A phenylalanine sits on one strand of the target, a cytochrome c domain-containing protein from Campylobacterota, and side chains from two helices of an 84-residue minibinder gather around its ring. Nearby, a target loop offers the binder a stretch of exposed backbone.

The target sequence: MKRLLFLLPLLLCADEDFISHYEYGEMLYNQPRGVSCAECHGESGEGKVIVEFRDIHGKKVLRGPDIRKESLTSMINSVNSYHKIMPRYYLTDEEVKAIYDYLQKKNSEYLCESEEGNATK

The starting binder: SNKDYTHAIEHEMNIPKLEALKRLGRAWMLYDEKGLDDSRIEDLKLEAASIAYQMVDTRDPIEFARLHNRFISVMEEVERLINQ

Predicted structure:
Amino acid sequence: MKRLLFLLPLLLCADEDFISHYEYGEMLYNQPRGVSCAECHGESGEGKVIVEFRDIHGKKVLRGPDIRKESLTSMINSVNSYHKIMPRYYLTDEEVKAIYDYLQKKNSEYLCESEEGNATK
Amino acid sequence: SNKDYTHAIEHEMNIPKLEALKRLGRAWMLYDEKGLDDSRIEDLKLEAASIAYQMVDTRDPIEFARLHNRFISVMEEVERLINQ
């Protein structure tokens, strides 16, 4: 009895039972009902070379930009606007917020270091 | 609304644009990997790049479909020649 009760707090500390808001944002980032955001922006939003090819002017590189410092408003506008290459998505503001929150949390150490560097000045 | 329908069409066109550029990139990678030096294949790959740029720049779905079909035809020949 006492050993079972003592172990109960450890089981409650294990985050095993629910899909979190973080995992929901991760799911949307990777499967936004279209081309995965990661395919162009990298696994963490850090930017990624999408393709290298050649044309008459030589070697060309198509790169998805780093989006880790994108504001929520800018991200909402970007996913809902026309672009020459990036697909226009049909994501709700709440879905984009979930993606945004995922990227913020996934990159928290990177973002925190940037803010602390600026704030000490 | 007609605005929403237009945006759906533009979304569907951008997926093939990305896939076209990736297909062209794979062909250049395979060409280089095989150590090929064939001016006909190079000319066709340059033609495919030109068509892909036109696909990227067009917003007319009828013209896009024509360019896409032409791109596919050129790339099938490129891939055939690389793999012969």

The structures here are computed, and every effect on binding is a judgment drawn from a model's view of the interface, with nothing measured.

What happens when the binder takes two substitutions, histidine 11 to arginine and histidine 68 to arginine? The result is a predicted gain. On the binder's first helix, His11 hydrogen bonds to the backbone of target Arg88, and Arg11 keeps that bond while also reaching the backbone of target Arg33. Position 68, on the third helix, has no lasting contact either way. Neither substitution can take the credit alone, and both enter the working design, the best so far and the base for the next step.

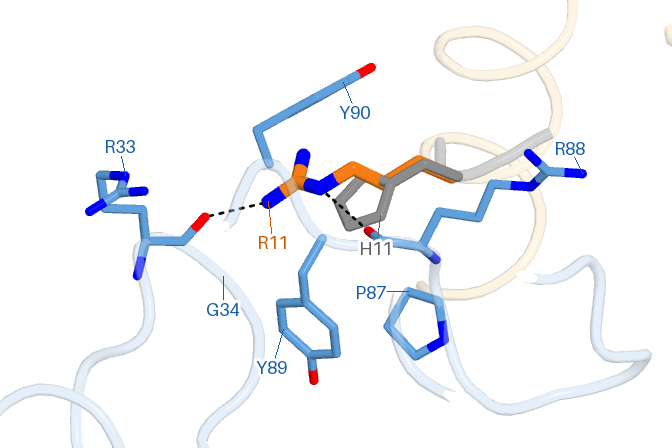
Histidine 11 to arginine, with the old side chain in gray, the new one in orange and target residues, including Arg33, Arg88 and Tyr90, in blue. Dashes in these pictures mark polar contacts in a single prediction; the text follows the consensus of the predictions, so the two can differ.

How does arginine 11 to lysine compare? Predicted binding is about the same, so arginine stays. Lysine keeps the bond to the backbone of target Arg33 but lets go of Arg88 and Tyr90, which suggests that those extra contacts are worth little.

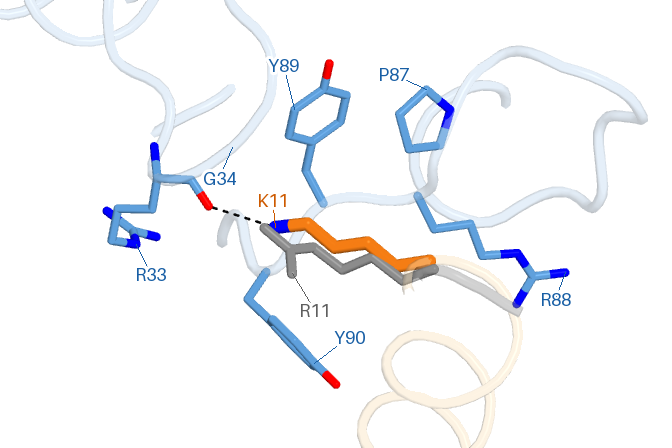
Arginine 11 to lysine, near target Arg33, Arg88 and Tyr90.

What does glycine 25 to glutamine do, farther along the first helix? The modelled interface deteriorates, and glycine is kept. Binder Gly25 only grazes the target strand from Val51 to Phe53, whereas glutamine presses against Val51 and Glu52 and hydrogen bonds to the Glu52 backbone. Added contacts need not help: perhaps having no side chain here lets the helix settle more comfortably against the strand.

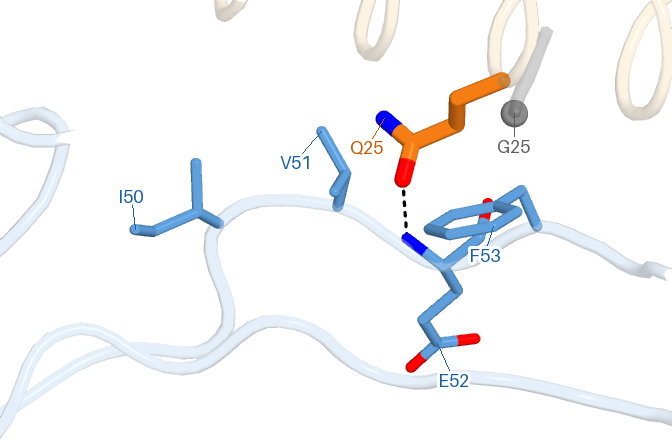
Glycine 25 to glutamine, beside target Val51, Glu52 and Phe53.

What about tryptophan 28 to aspartate together with aspartate 32 to tryptophan? Predicted binding is reduced, and the pair is dropped. The swap moves the salt bridge with target Arg54 from binder position 32 to 28, leaving a small acid beside target Phe53 and the new tryptophan against Arg54. Binder Ala49 also loses touch with target Asp55. The order of these side chains along the helix seems to matter, though either substitution could be responsible.

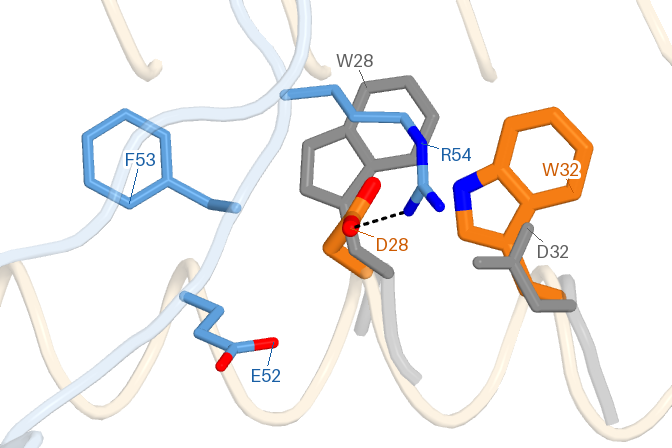
Tryptophan 28 to aspartate and aspartate 32 to tryptophan, with target Glu52, Phe53 and Arg54.

How does the binder fare with histidine 7 to aspartate and tryptophan 28 to glutamate? Predicted binding holds level, and neither is adopted. Binder Asp7 replaces a hydrogen bond to target Arg88 with a salt bridge. Binder Glu28 still lies against target Phe53 and Arg54, but binder Asp32 loses its salt bridge. The effects may cancel, or both may be small.

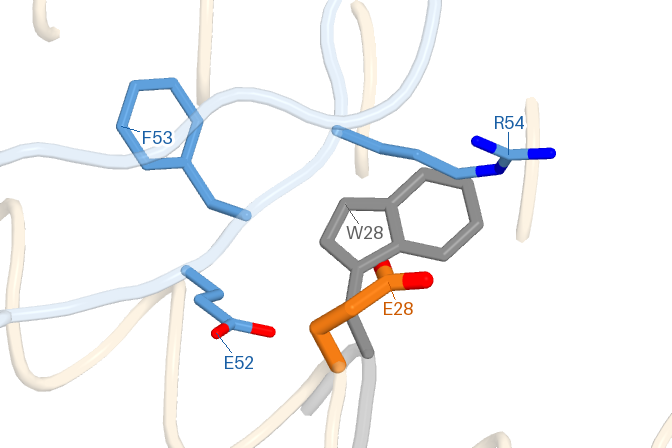
Tryptophan 28 to glutamate, with target Glu52, Phe53 and Arg54.

What comes of proline 16 to glutamine? The modelled interface improves, and Gln16 joins the working design. Neither residue makes steady contact with the target, so contacts do not explain the gain. Proline lacks the backbone hydrogen that a helix uses for bonding, and replacing it may steady the first helix, which supplies much of the interface.

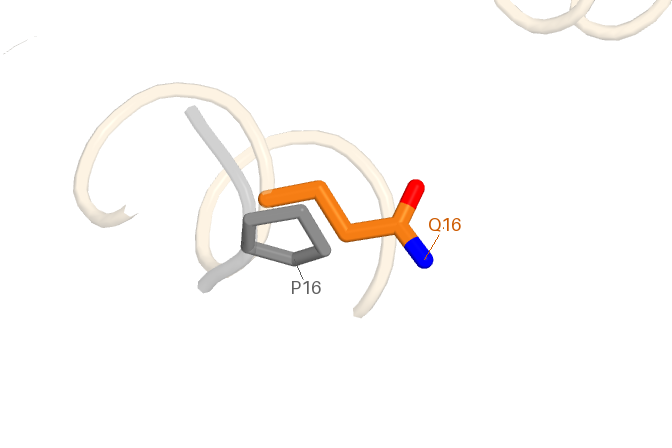
Proline 16 to glutamine, with no target residue close enough to draw.

Does aspartate 32 to glutamate make a difference? Predicted binding is essentially unchanged, and aspartate remains. Both acids form a salt bridge with target Arg54, whose long, flexible side chain can probably adjust to a partner one carbon longer.

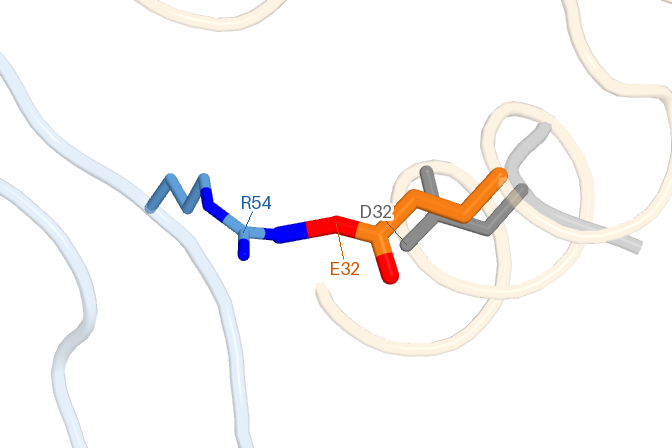
Aspartate 32 to glutamate, opposite target Arg54.

What follows from asparagine 14 to glycine plus leucine 18 to glycine? A large predicted loss follows, and both are discarded. Binder Asn14 hydrogen bonds to the backbone of target His83, Ile85 and Met86, while binder Leu18 rests on target Ile85 and Pro87. With glycines, only a faint touch between position 14 and Pro87 survives. The pair strips away both polar and nonpolar contacts and may loosen the helix too, so the cost cannot be assigned to one position.

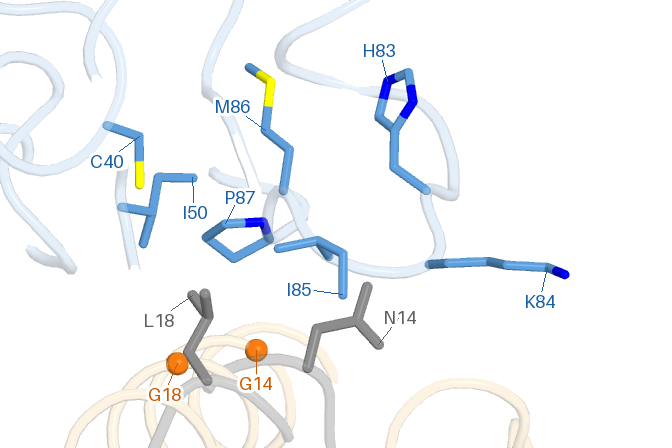
Asparagine 14 to glycine and leucine 18 to glycine, beside the target loop from His83 to Pro87.

On the binder's second helix, what is the effect of aspartate 57 to glutamine? There is no real predicted change, so aspartate is retained. Its salt bridge with target Lys84 becomes a hydrogen bond and a close contact with the same residue. A neutral polar partner apparently serves about as well as a charged one.

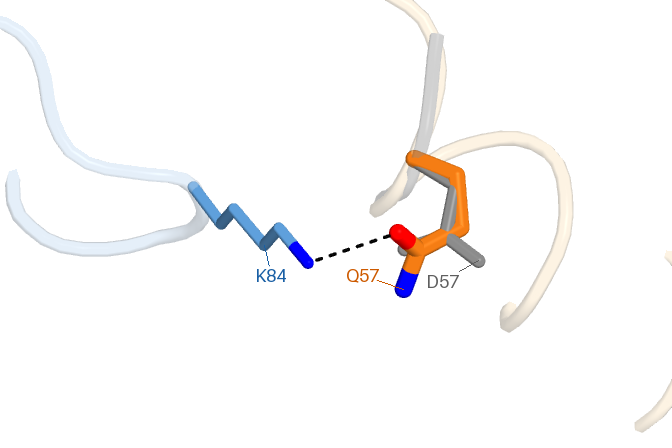
Aspartate 57 to glutamine, next to target Lys84.

What if arginine 11 to histidine comes with methionine 29 to lysine? Predicted binding stays about where it is, and the working design stands. Binder His11 nestles among target Gly34, Pro87, Arg88 and Tyr89, bonding to the backbone of Val35 and Arg88, while binder position 29 has no stable contact in either form. Since this restores the starting histidine, it casts doubt on Arg11 as the sole source of the first step's gain.

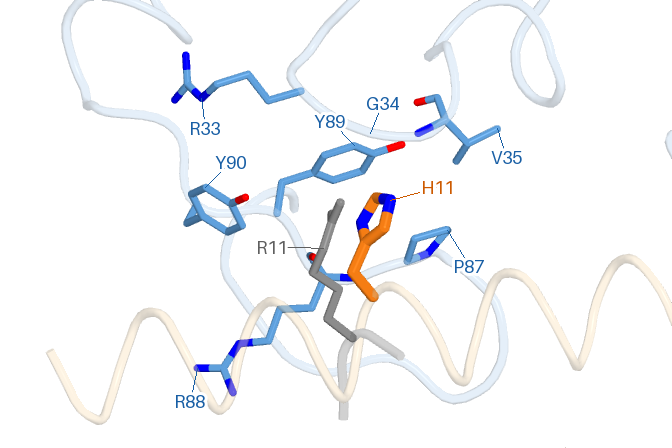
Arginine 11 to histidine, among target Arg33 to Val35 and Pro87 to Tyr90.

How does glutamate 10 to valine play out? It brings a predicted loss and is set aside. Binder Glu10 leans on target Tyr82 and forms a salt bridge with target Arg88. Valine touches both but cannot pair with a charge, and binder Arg11 also loses its bond to the Arg88 backbone. The missing acid is the likeliest cause.

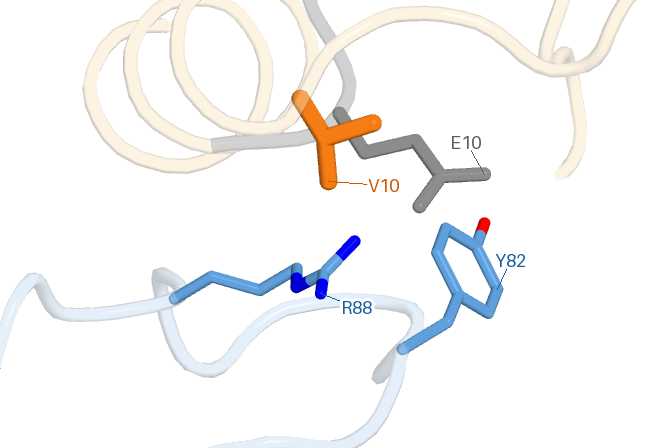
Glutamate 10 to valine, with target Tyr82 and Arg88.

Where does asparagine 14 to isoleucine lead? Predicted binding is reduced, so asparagine stays. Isoleucine still fits against target Ile85, Met86 and Pro87, but its hydrocarbon side chain cannot hydrogen bond to the loop's backbone. This step isolates position 14 and suggests that the amide's bonds matter beyond the space it fills.

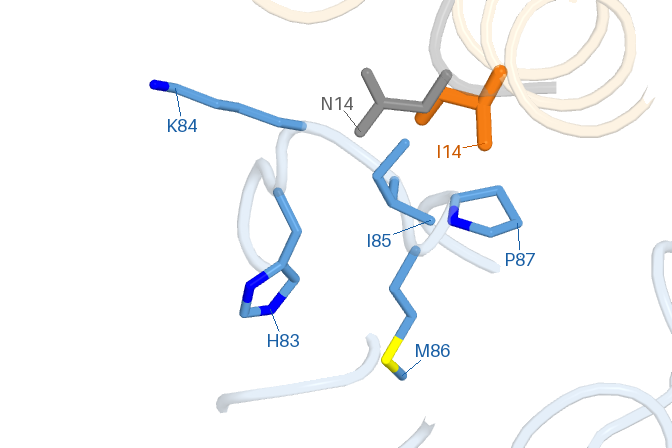
Asparagine 14 to isoleucine, against target His83, Ile85, Met86 and Pro87.

And lysine 17 to threonine, one helical turn along? The modelled interface deteriorates sharply, and lysine is kept. Binder Lys17 hydrogen bonds to the backbone of target Lys84, whereas threonine merely brushes Ile85. Binder His7, Glu10 and Arg11 also shift their contacts along the target loop. Threonine is probably too short to make a bond that helps hold the helix in position.

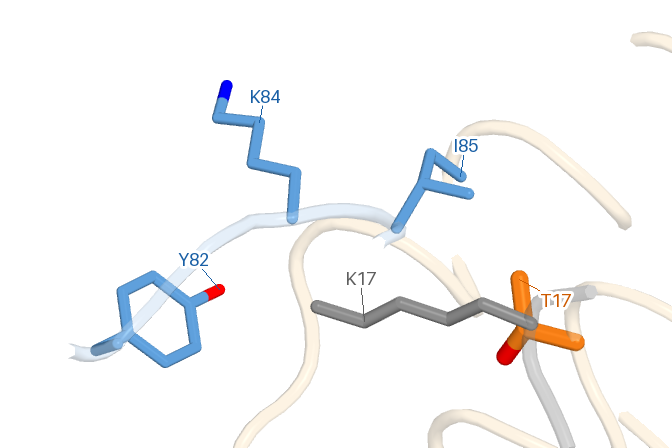
Lysine 17 to threonine, near target Tyr82, Lys84 and Ile85.

What does arginine 59 to tyrosine do in the loop after the binder's second helix? The predicted loss is large, and the substitution is rejected. Both side chains touch target Tyr82, and tyrosine even removes a positive charge close to target Arg88, so the local contacts give no clear reason. Elsewhere, binder Asn14 stops resting on target Met86 and binder His7 moves from target Arg88 to Tyr90, hinting at a wider shift.

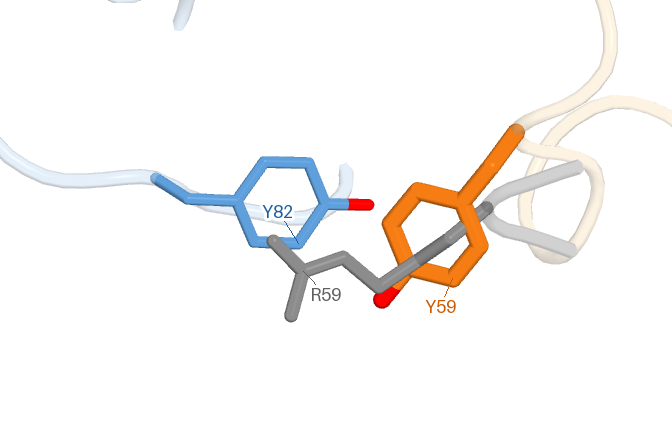
Arginine 59 to tyrosine, beside target Tyr82.

How about arginine 59 to leucine? Predicted binding is reduced again, though less severely, and arginine remains. Leucine also keeps the contact with target Tyr82, while binder His7 and Arg11 lose their hold on target Arg88. With both an aromatic and an aliphatic replacement falling short, arginine's length or polarity may matter more than the nearby like charge.

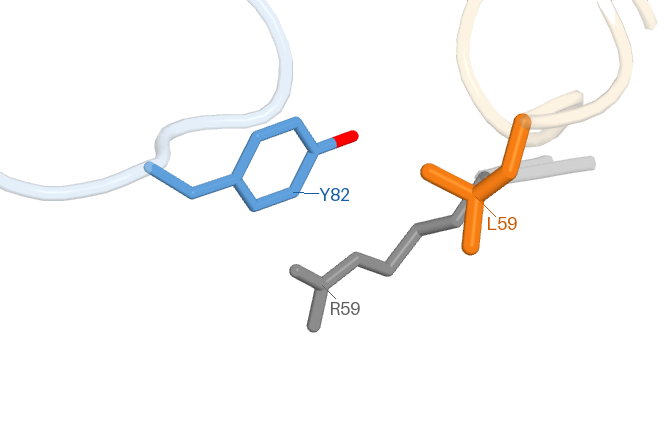
Arginine 59 to leucine, beside target Tyr82.

What is the result of lysine 45 to methionine, on the second helix? Predicted binding is improved, and Met45 is carried into the working design. Neither side chain has a persistent contact with the target, so any explanation is indirect. Methionine suits helices and might help support the neighboring binder Leu46, which meets target Asp55 and Ile56.

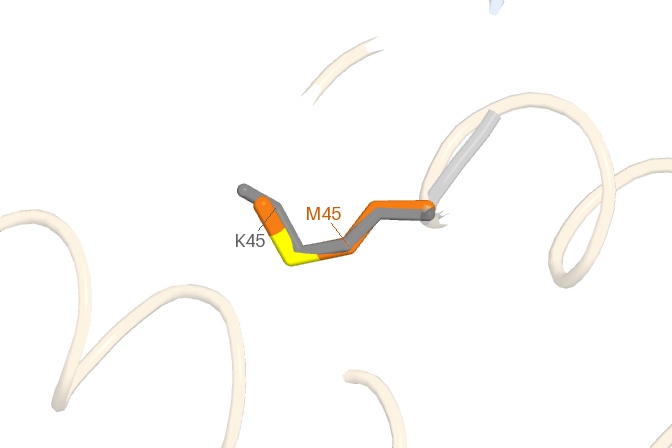
Lysine 45 to methionine, with no target residue near enough to show.

How does the design respond to arginine 11 to proline? Predicted binding hardly moves, and arginine is left in place. Proline gives up the bond to the backbone of target Arg33 and only skims Pro87, Arg88 and Tyr90. As with lysine and histidine, the particular contacts at this position seem dispensable. The result also warns against assuming that every proline in a helix carries a predicted cost.

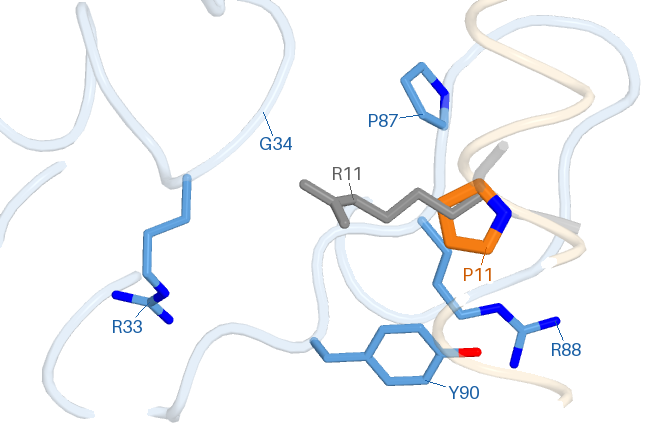
Arginine 11 to proline, near target Arg33, Pro87, Arg88 and Tyr90.

What happens with tyrosine 53 to glutamate on the binder's second helix? The modelled interface is about as good as before, and tyrosine stays. Binder Tyr53 lies against target Phe53 and hydrogen bonds to target Asp55. Glutamate loses both interactions and puts its negative charge beside Asp55. New contacts elsewhere, including a hydrogen bond from binder Trp28 to the backbone of target Arg54, may compensate.

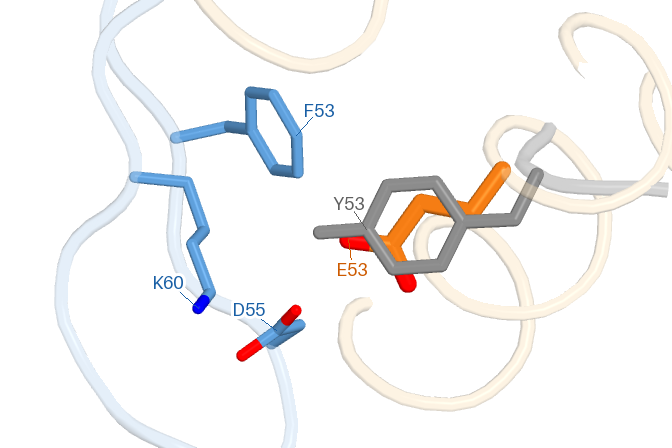
Binder tyrosine 53 to glutamate, with target Phe53, Asp55 and Lys60.

The best design overall carries histidine 11 to arginine, proline 16 to glutamine, lysine 45 to methionine and histidine 68 to arginine. It shows a large predicted gain over the start, and its interface is modelled with confidence.

Its sequence: SNKDYTHAIEREMNIQKLEALKRLGRAWMLYDEKGLDDSRIEDLMLEAASIAYQMVDTRDPIEFARLRNRFISVMEEVERLINQ

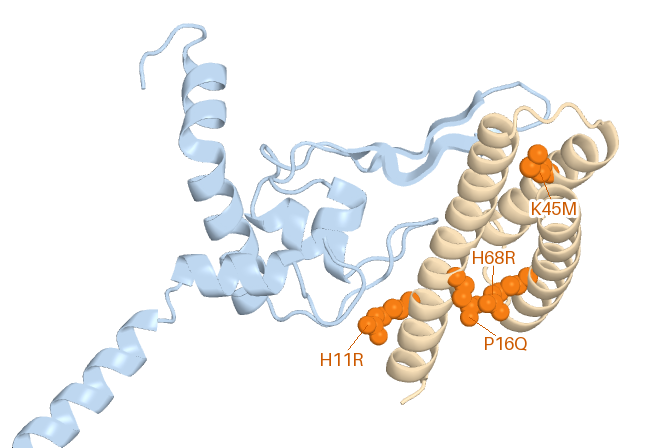
The whole final complex, with the target in pale blue, the binder in pale orange and the side chains that differ from the start as orange spheres.

So what does this target want from a binder? Above all, the predictions favor polar side chains that can reach its loop from Tyr82 to Arg88. On the binder, that means asparagine at 14 and lysine at 17 to hydrogen bond with the loop's backbone, an acid at 10 to pair with target Arg88, and arginine at 59 beside target Tyr82. Binder Leu18 adds nonpolar contact with the same loop, although its contribution is never tested alone.

Around target Phe53, the favored design keeps binder Leu21, Leu24 and Trp28 against the ring, glycine at 25, and an acid at 32 facing target Arg54. Binder positions 11, 53 and 57 tolerate the replacements tried. Away from the contacts, the predictions prefer glutamine to proline at 16 and methionine to lysine at 45, so the residues behind an interface deserve attention too. They disfavor glutamine at 25, exchanging the residues at 28 and 32, a short side chain at 17, and greasy or aromatic replacements like those tried at 10, 14 and 59.